# Antibody recognition of a Methylobacterium DUF2171 protein

The target is a DUF2171 domain-containing protein from Methylobacterium.

Target sequence: MSTEDIREHMPVIGSDDVHVGTVDHLEGQRIKMTKTDEDAGGKHHYLHIDSIASVADGRITLNRTAAQAKDEWATAD

Starting antibody Fv, numbered sequentially along each chain: VH: QVQLVQSGAEVKKPGSSVKVSCKASGYTSLNRVFNWVRQAPGQGLEWMGEIDPEDNDTYYNEKFKAKATITADKSTSTAYMELSSLRSEDTAVYYCARVSEKTLSGFAYWGQGTTVTVSS VL: DIQMTQSPSSLSASVGDRVTITCRASQDISRGLNWYQQKPGKAPKLLIYYANKLASGVPSRFSGSGSGTDFTFTISSLQPEDIATYFCQQGYHLPYTFGGGTKVEIK

All structures and substitution effects described here are computed predictions, not measurements.

## 1. Heavy Ser105Ala

Heavy Ser105, in CDR-H3, lies against target Gly28 and hydrogen-bonds to Gln29 in the same loop. With alanine here, predicted affinity is lower than that of the parent, the best design so far, which is therefore retained.

The variant cannot be placed reliably on the target. Alanine removes only the hydroxyl, so a small polar group probably suits this position.

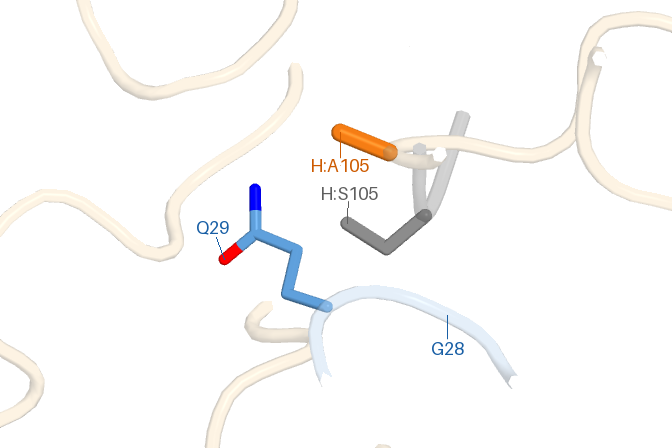
Heavy Ser105Ala beside target Gly28 and Gln29, with the old side chain gray, the new one orange and target residues blue. Here and below, any dashes link polar atoms that lie close in one sampled model; some don't hold up in repeat predictions, and the text doesn't count them.

## 2. Heavy Val33Asn

Heavy Val33, in CDR-H1, rests against Glu27 on a target strand. With asparagine present, the binder's hold is predicted to tighten, and this variant becomes the parent.

Asn33 still meets Glu27 and adds a backbone hydrogen bond to it, along with a hydrogen bond to target His25. Heavy Asp57 gains a bond to target Tyr46, although heavy Leu104 loosens from Thr3 and Ile49. An unbranched polar residue likely fits this polar strand better than valine.

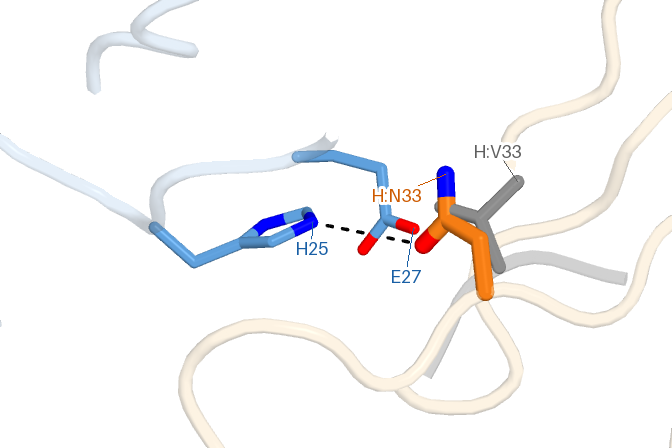
Heavy Val33Asn with target His25 and Glu27.

## 3. Heavy Asn33Thr + heavy Leu104Val

Heavy Asn33 bonds to target His25 and Glu27, while heavy Leu104 in CDR-H3 only brushes Thr3, Gly28, Gln29 and Ile49. Predicted recognition is far poorer in this variant, and the parent stands.

No dependable binding geometry emerges. Both new residues branch close to the backbone, which may constrain their loops, but either could be responsible.

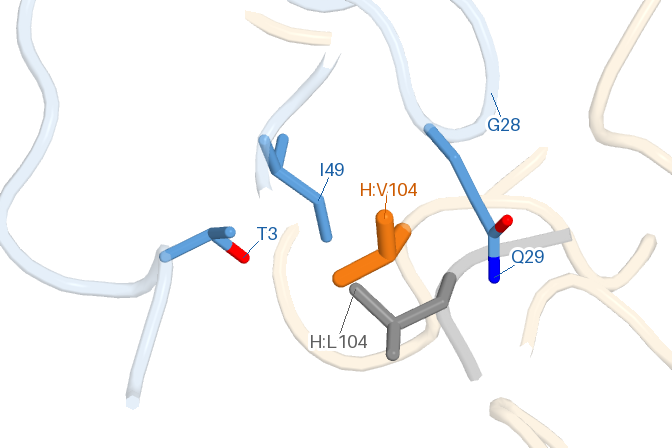
Heavy Leu104Val near target Thr3, Gly28, Gln29 and Ile49.

## 4. Heavy Glu50Gly + light Gly91Arg

Heavy Glu50, in CDR-H2, forms a salt bridge with target Arg30. Light Gly91, in CDR-L3, grazes target Gln29. Set against the parent, the variant is a much weaker predicted binder and is dropped.

Its position on the target is uncertain. Removing the acidic partner of Arg30 and adding a bulky cation nearby could both be costly.

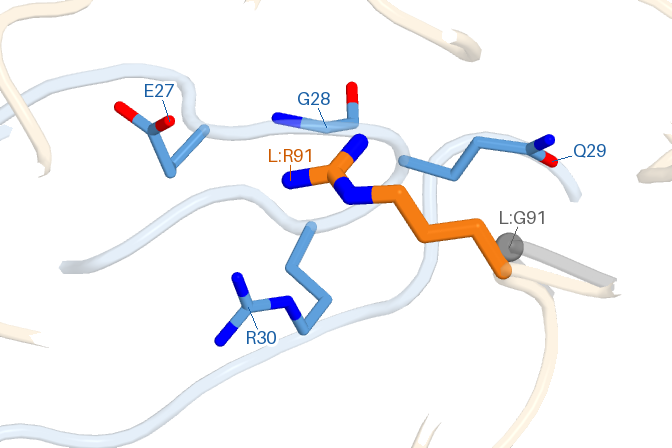
Light Gly91Arg, laid onto the parent's pose, near target Glu27, Gly28, Gln29 and Arg30.

## 5. Light Ser30Arg + light Tyr92Gly

Light Ser30, in CDR-L1, has marginal contact with target Asp50. Light Tyr92, in CDR-L3, packs against and hydrogen-bonds to both His48 and Asp50. The variant's computed affinity is lower, so neither substitution is kept.

Light Arg30 reaches target His48 and forms a salt bridge with Asp50, while light Gly92 makes only a backbone bond to target Arg30. Heavy Glu50 loses its salt bridge. The new ion pair apparently cannot offset this and the missing ring.

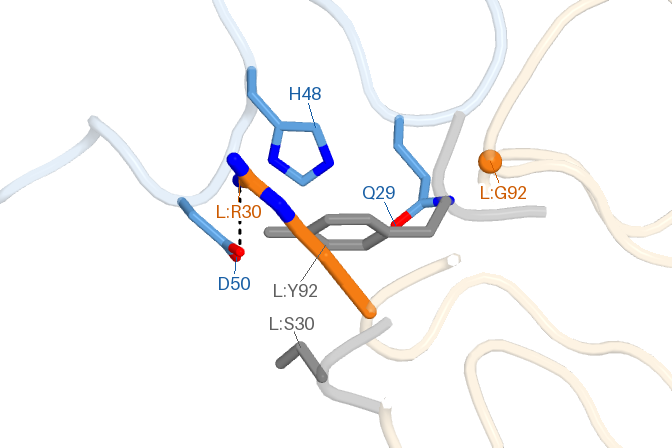
Light Ser30Arg + light Tyr92Gly with target Gln29, His48 and Asp50.

## 6. Heavy Val99Tyr + light Asn52Asp

Heavy Val99, in CDR-H3, just reaches target Glu27 and Gly28. Light Asn52, in CDR-L2, has no persistent target contact. With both replaced, the predicted hold stays about the same, and the parent is unchanged.

Heavy Tyr99 packs against Glu27 and Gly28, while light Asp52 remains uninvolved. Side-chain bonds to Glu27 appear as the backbone bonds from heavy Arg32 and Asn33 disappear, suggesting an even trade.

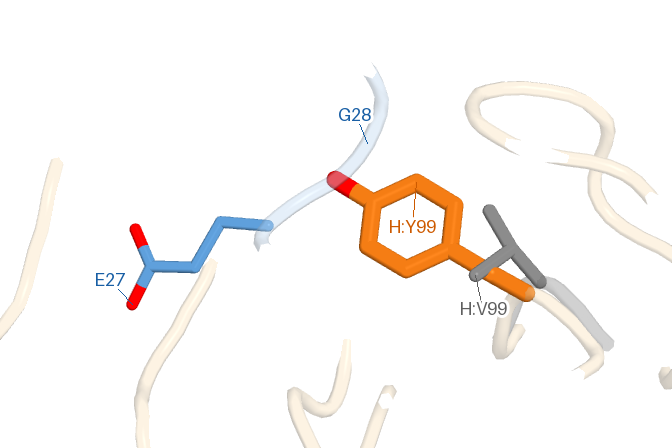
Heavy Val99Tyr with target Glu27 and Gly28.

## 7. Heavy Tyr59Leu

Heavy Tyr59, in CDR-H2, makes no lasting contact with the target in this parent. Modelled recognition is essentially intact in the leucine variant, which is not adopted.

Leu59 skims target Arg30 and Tyr46. A few polar contacts lapse elsewhere, including the salt bridge from heavy Arg32 to target Asp24, without evident cost. The ring seems dispensable here.

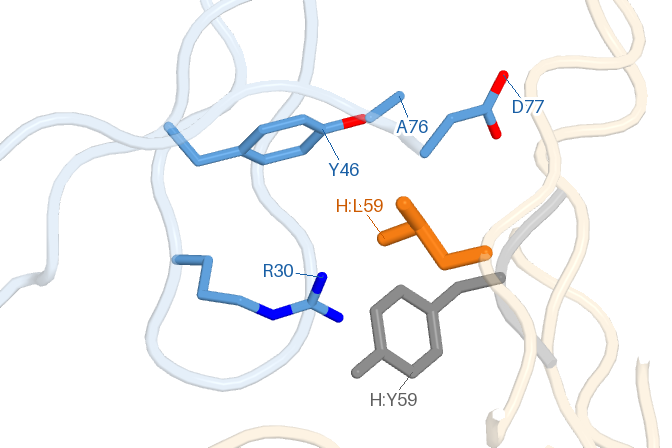
Heavy Tyr59Leu near target Arg30, Tyr46, Ala76 and Asp77.

## 8. Heavy Asn33Ser + heavy Ser105Leu

Heavy Asn33 engages target His25 and Glu27, and heavy Ser105 now touches Gly28 and Gln29 only lightly. The variant is predicted to bind far more weakly than the parent and is discarded.

No reliable complex is obtained. Leucine may crowd the target loop, and the earlier alanine result casts suspicion on losing Ser105, but this pair does not separate the effects.

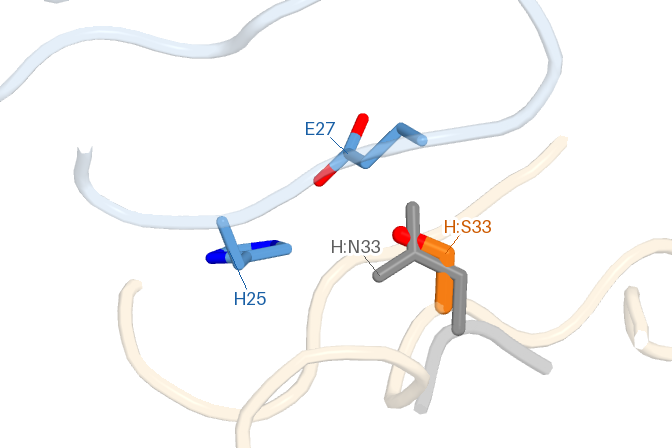
Heavy Asn33Ser with target His25 and Glu27.

## 9. Heavy Glu50Gln + heavy Asp52Glu

In CDR-H2, heavy Glu50 pairs with target Arg30 and heavy Asp52 with Lys32. Asp52 also packs against and bonds to His25, close to the like-charged Asp24. Predicted affinity is lower for this variant, and the parent remains.

Gln50 bonds to target Glu27 instead, and Glu52 only packs against His25. Both salt bridges vanish, as do the CDR-H1 backbone bonds to Glu27. These ion pairs probably depend on reach as well as charge.

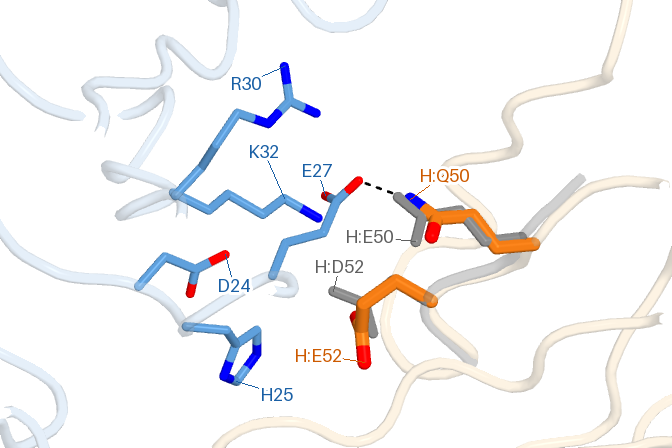
Heavy Glu50Gln + heavy Asp52Glu with target Asp24, His25, Glu27, Arg30 and Lys32.

## 10. Heavy Leu30Trp + light Tyr96Ala

Heavy Leu30, in CDR-H1, leans on target His25, while light Tyr96 in CDR-L3 grazes Gly28 and Arg30. With both substitutions present, the hold is expected to be about the same. The parent is retained.

Heavy Trp30 packs against target Leu26 instead, and light Ala96 has no regular contact. Neither original side chain seems essential, although a gain at one site could mask a loss at the other.

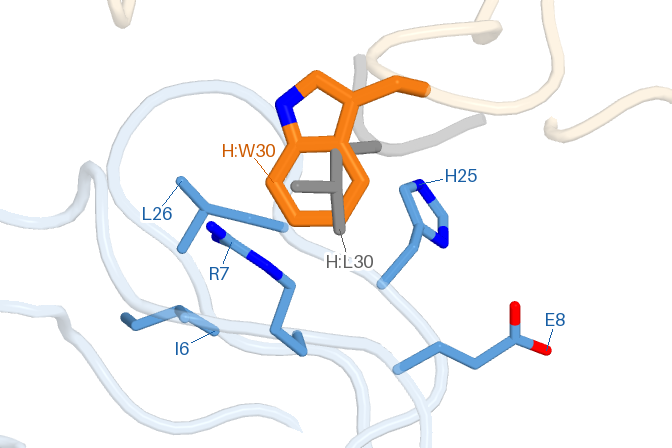
Heavy Leu30Trp near target Ile6, Arg7, Glu8, His25 and Leu26.

## 11. Heavy Leu30Thr + heavy Asn33Ser

Both CDR-H1 residues meet target His25, and heavy Asn33 also engages Glu27. Predicted recognition is better in this variant, which becomes the parent.

Heavy Thr30 has no consistent target contact, while heavy Ser33 hydrogen-bonds to Glu27 and light Tyr50 settles against target Gln29. Smaller residues may let the antibody seat differently, though the contacts do not clearly explain the gain. Since Ser33 is tolerated here, Leu105 becomes the likelier cause of the loss in variant 8.

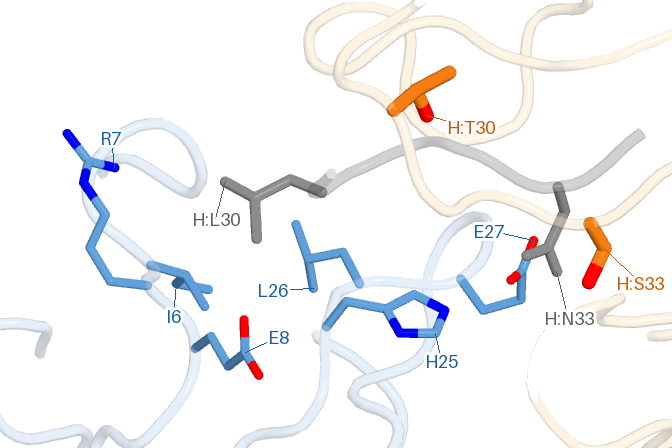
Heavy Leu30Thr + heavy Asn33Ser near target Ile6, Arg7, Glu8, His25, Leu26 and Glu27.

## 12. Heavy Tyr59Trp + heavy Thr103His

Heavy Tyr59 now packs against target Tyr46, Thr75 and Ala76 and bonds to the Thr75 backbone. Heavy Thr103, in CDR-H3, has no stable contact. Compared with the parent, the variant is a stronger predicted binder, and both substitutions are carried forward.

Trp59 gives up the hydrogen bond but extends its packing to target Ala74, while His103 reaches Glu4 in the target's N-terminal helix. Heavy Lys65 gains a salt bridge with target Asp77. A wider footprint may explain the gain, with the credit undivided between the substitutions.

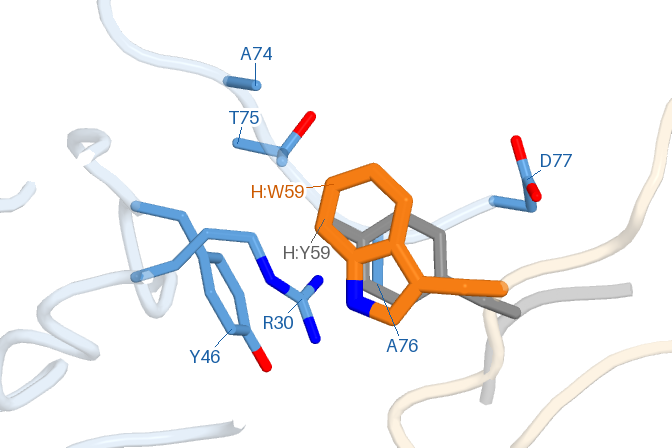
Heavy Tyr59Trp near target Arg30, Tyr46, Ala74, Thr75, Ala76 and Asp77.

## 13. Heavy Ser105Tyr + light Leu94Tyr

Heavy Ser105 has no regular target contact in this parent, and light Leu94, in CDR-L3, lies against target Arg30. The variant's computed affinity is far lower, and it is set aside.

Heavy Tyr105 packs against target Gly28, and light Tyr94 bonds to Gln29 and Arg30. However, heavy Asp57 loses its salt bridge with target Lys32, and heavy Trp59 leaves Thr75. The added bulk may disturb the wider fit despite making local contacts.

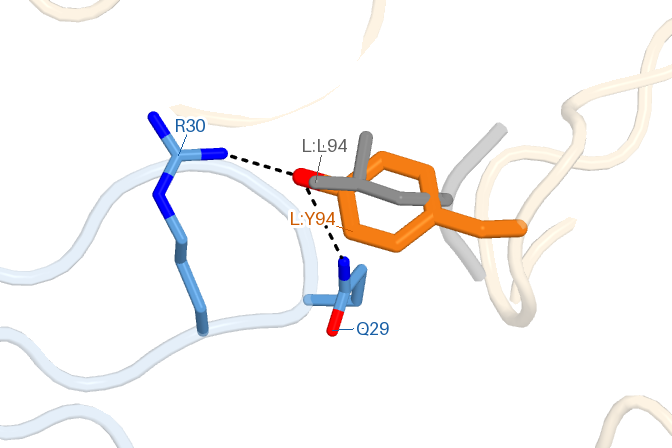
Light Leu94Tyr with target Gln29 and Arg30.

## 14. Heavy Asp55Glu

Heavy Asp55, in CDR-H2, forms a salt bridge with target Lys32 and a hydrogen bond to His44. With glutamate present, the hold is predicted to loosen sharply, so aspartate stays.

The antibody shifts, and Glu55 pairs with target Lys35 instead. Heavy Asp57 also loses Lys32, and heavy Thr58 loses its backbone bond to target Asp77. Because the charge is unchanged, the extra methylene group is the likely cause.

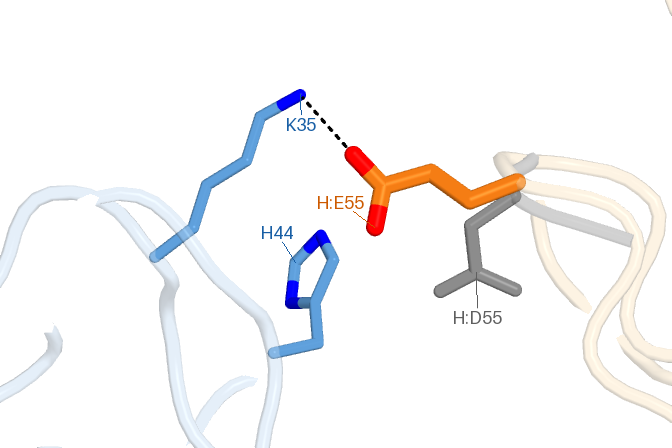
Heavy Asp55Glu with target Lys35 and His44, the parent laid onto the variant's pose.

## 15. Heavy Trp59Leu + light Tyr96Phe

Heavy Trp59 covers target Tyr46 and the stretch from Ala74 to Ala76, while light Tyr96 has only glancing contact with Gly28 and Arg30. Modelled recognition is better in this variant, making it the parent.

Leu59 keeps Tyr46 and Ala76, and Phe96 packs against target Arg30. Heavy Asn31 engages target Glu27 and the Gly28 backbone, and heavy Glu50 and Asp52 no longer sit close to the like-charged Glu27. Closer packing and less repulsion may both help. Leu59 alone was neutral in an earlier parent, but that does not establish Phe96 as the cause.

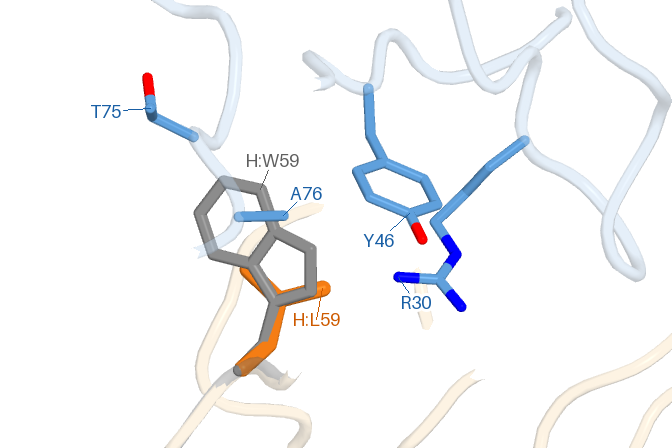
Heavy Trp59Leu near target Arg30, Tyr46, Thr75 and Ala76, the parent laid onto the variant's pose.

## 16. Heavy Ser33Asn + heavy Val99Ile

Heavy Ser33 packs against target Glu27 and makes a backbone bond to it, while heavy Val99 rests on Gly28. The variant is a weaker predicted binder than the parent and is not kept.

Asn33 adds a bond to target Tyr46, and Ile99 extends to Glu27, but heavy Asp55 loses its salt bridge with target Lys32. Asparagine helped earlier when it replaced valine, so its value may depend on its neighbors, or isoleucine may be responsible.

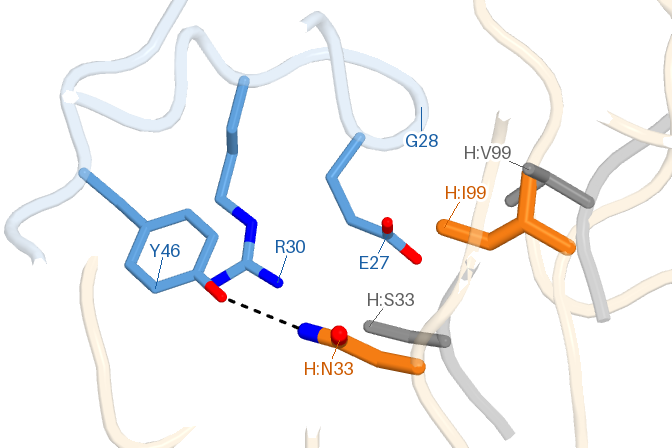
Heavy Ser33Asn + heavy Val99Ile near target Glu27, Gly28, Arg30 and Tyr46.

## 17. Heavy Leu104Tyr + light Tyr92Phe

Heavy Leu104 packs against target Gln29 and Ile49, with a backbone bond to Gln29. Light Tyr92 lies against target His48. Predicted affinity is far lower for this variant, and the parent stands.

Tyr104 keeps Ile49 and the backbone bond but packs against Thr3 in place of Gln29, while heavy His103 loses its packing on Thr3. Light Phe92 still meets His48. These modest changes do not explain so large a loss.

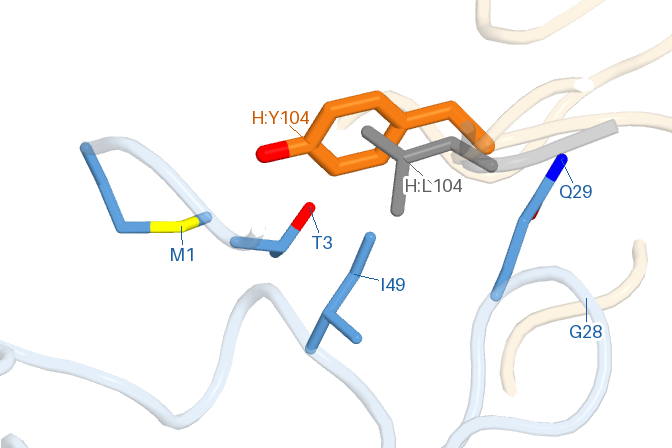
Heavy Leu104Tyr near target Met1, Thr3, Gly28, Gln29 and Ile49.

## What the target asks of a binder

The best design is variant 15, predicted to bind far better than the starting antibody, with a confidently modelled interface. It carries heavy Leu30Thr + Val33Ser + Tyr59Leu + Thr103His, together with light Tyr96Phe.

Final sequence: VH: QVQLVQSGAEVKKPGSSVKVSCKASGYTSTNRSFNWVRQAPGQGLEWMGEIDPEDNDTLYNEKFKAKATITADKSTSTAYMELSSLRSEDTAVYYCARVSEKHLSGFAYWGQGTTVTVSS VL: DIQMTQSPSSLSASVGDRVTITCRASQDISRGLNWYQQKPGKAPKLLIYYANKLASGVPSRFSGSGSGTDFTFTISSLQPEDIATYFCQQGYHLPFTFGGGTKVEIK

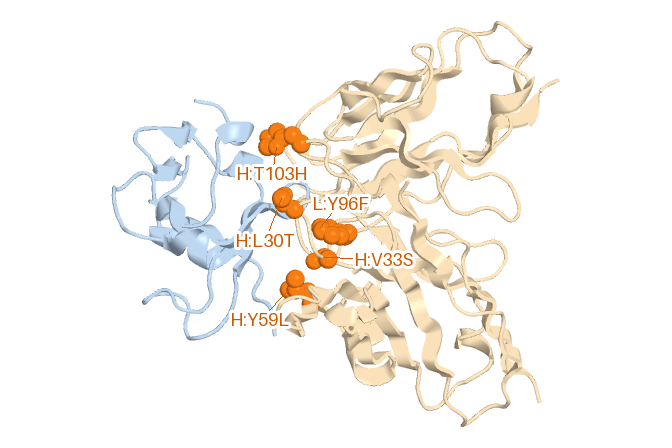
The final complex, with the target pale blue, the binder pale orange and side chains that differ from the start shown as orange spheres.

The predictions favor an acidic CDR-H2 of the right reach: heavy Glu50 for target Arg30, and the shorter heavy Asp52 and Asp55 for Lys32. Along the neighboring target strand they favor a polar CDR-H1, with heavy Arg32 pairing with Asp24, and Asn31 and a small Ser33 meeting Glu27.

Nonpolar packing completes the modelled site. Heavy Leu59 meets target Tyr46 and Ala76, heavy Leu104 meets Gln29 and Ile49, light Phe96 meets Arg30, and light Tyr92 meets His48. At the edges, heavy His103 bonds to target Thr3, and light Ser30 and Tyr50 offer hydroxyls to Asp50. Support for most individual choices comes from contacts or paired substitutions, so it is provisional.

The predictions weigh against lengthening heavy Asp55 or replacing the small, polar heavy Ser105, each of which is costly on its own. More tentatively, they discourage neutralizing heavy Glu50, changing heavy Leu104 or light Tyr92, and adding bulk around target Gly28 and Gln29 at the expense of the salt bridges to Lys32.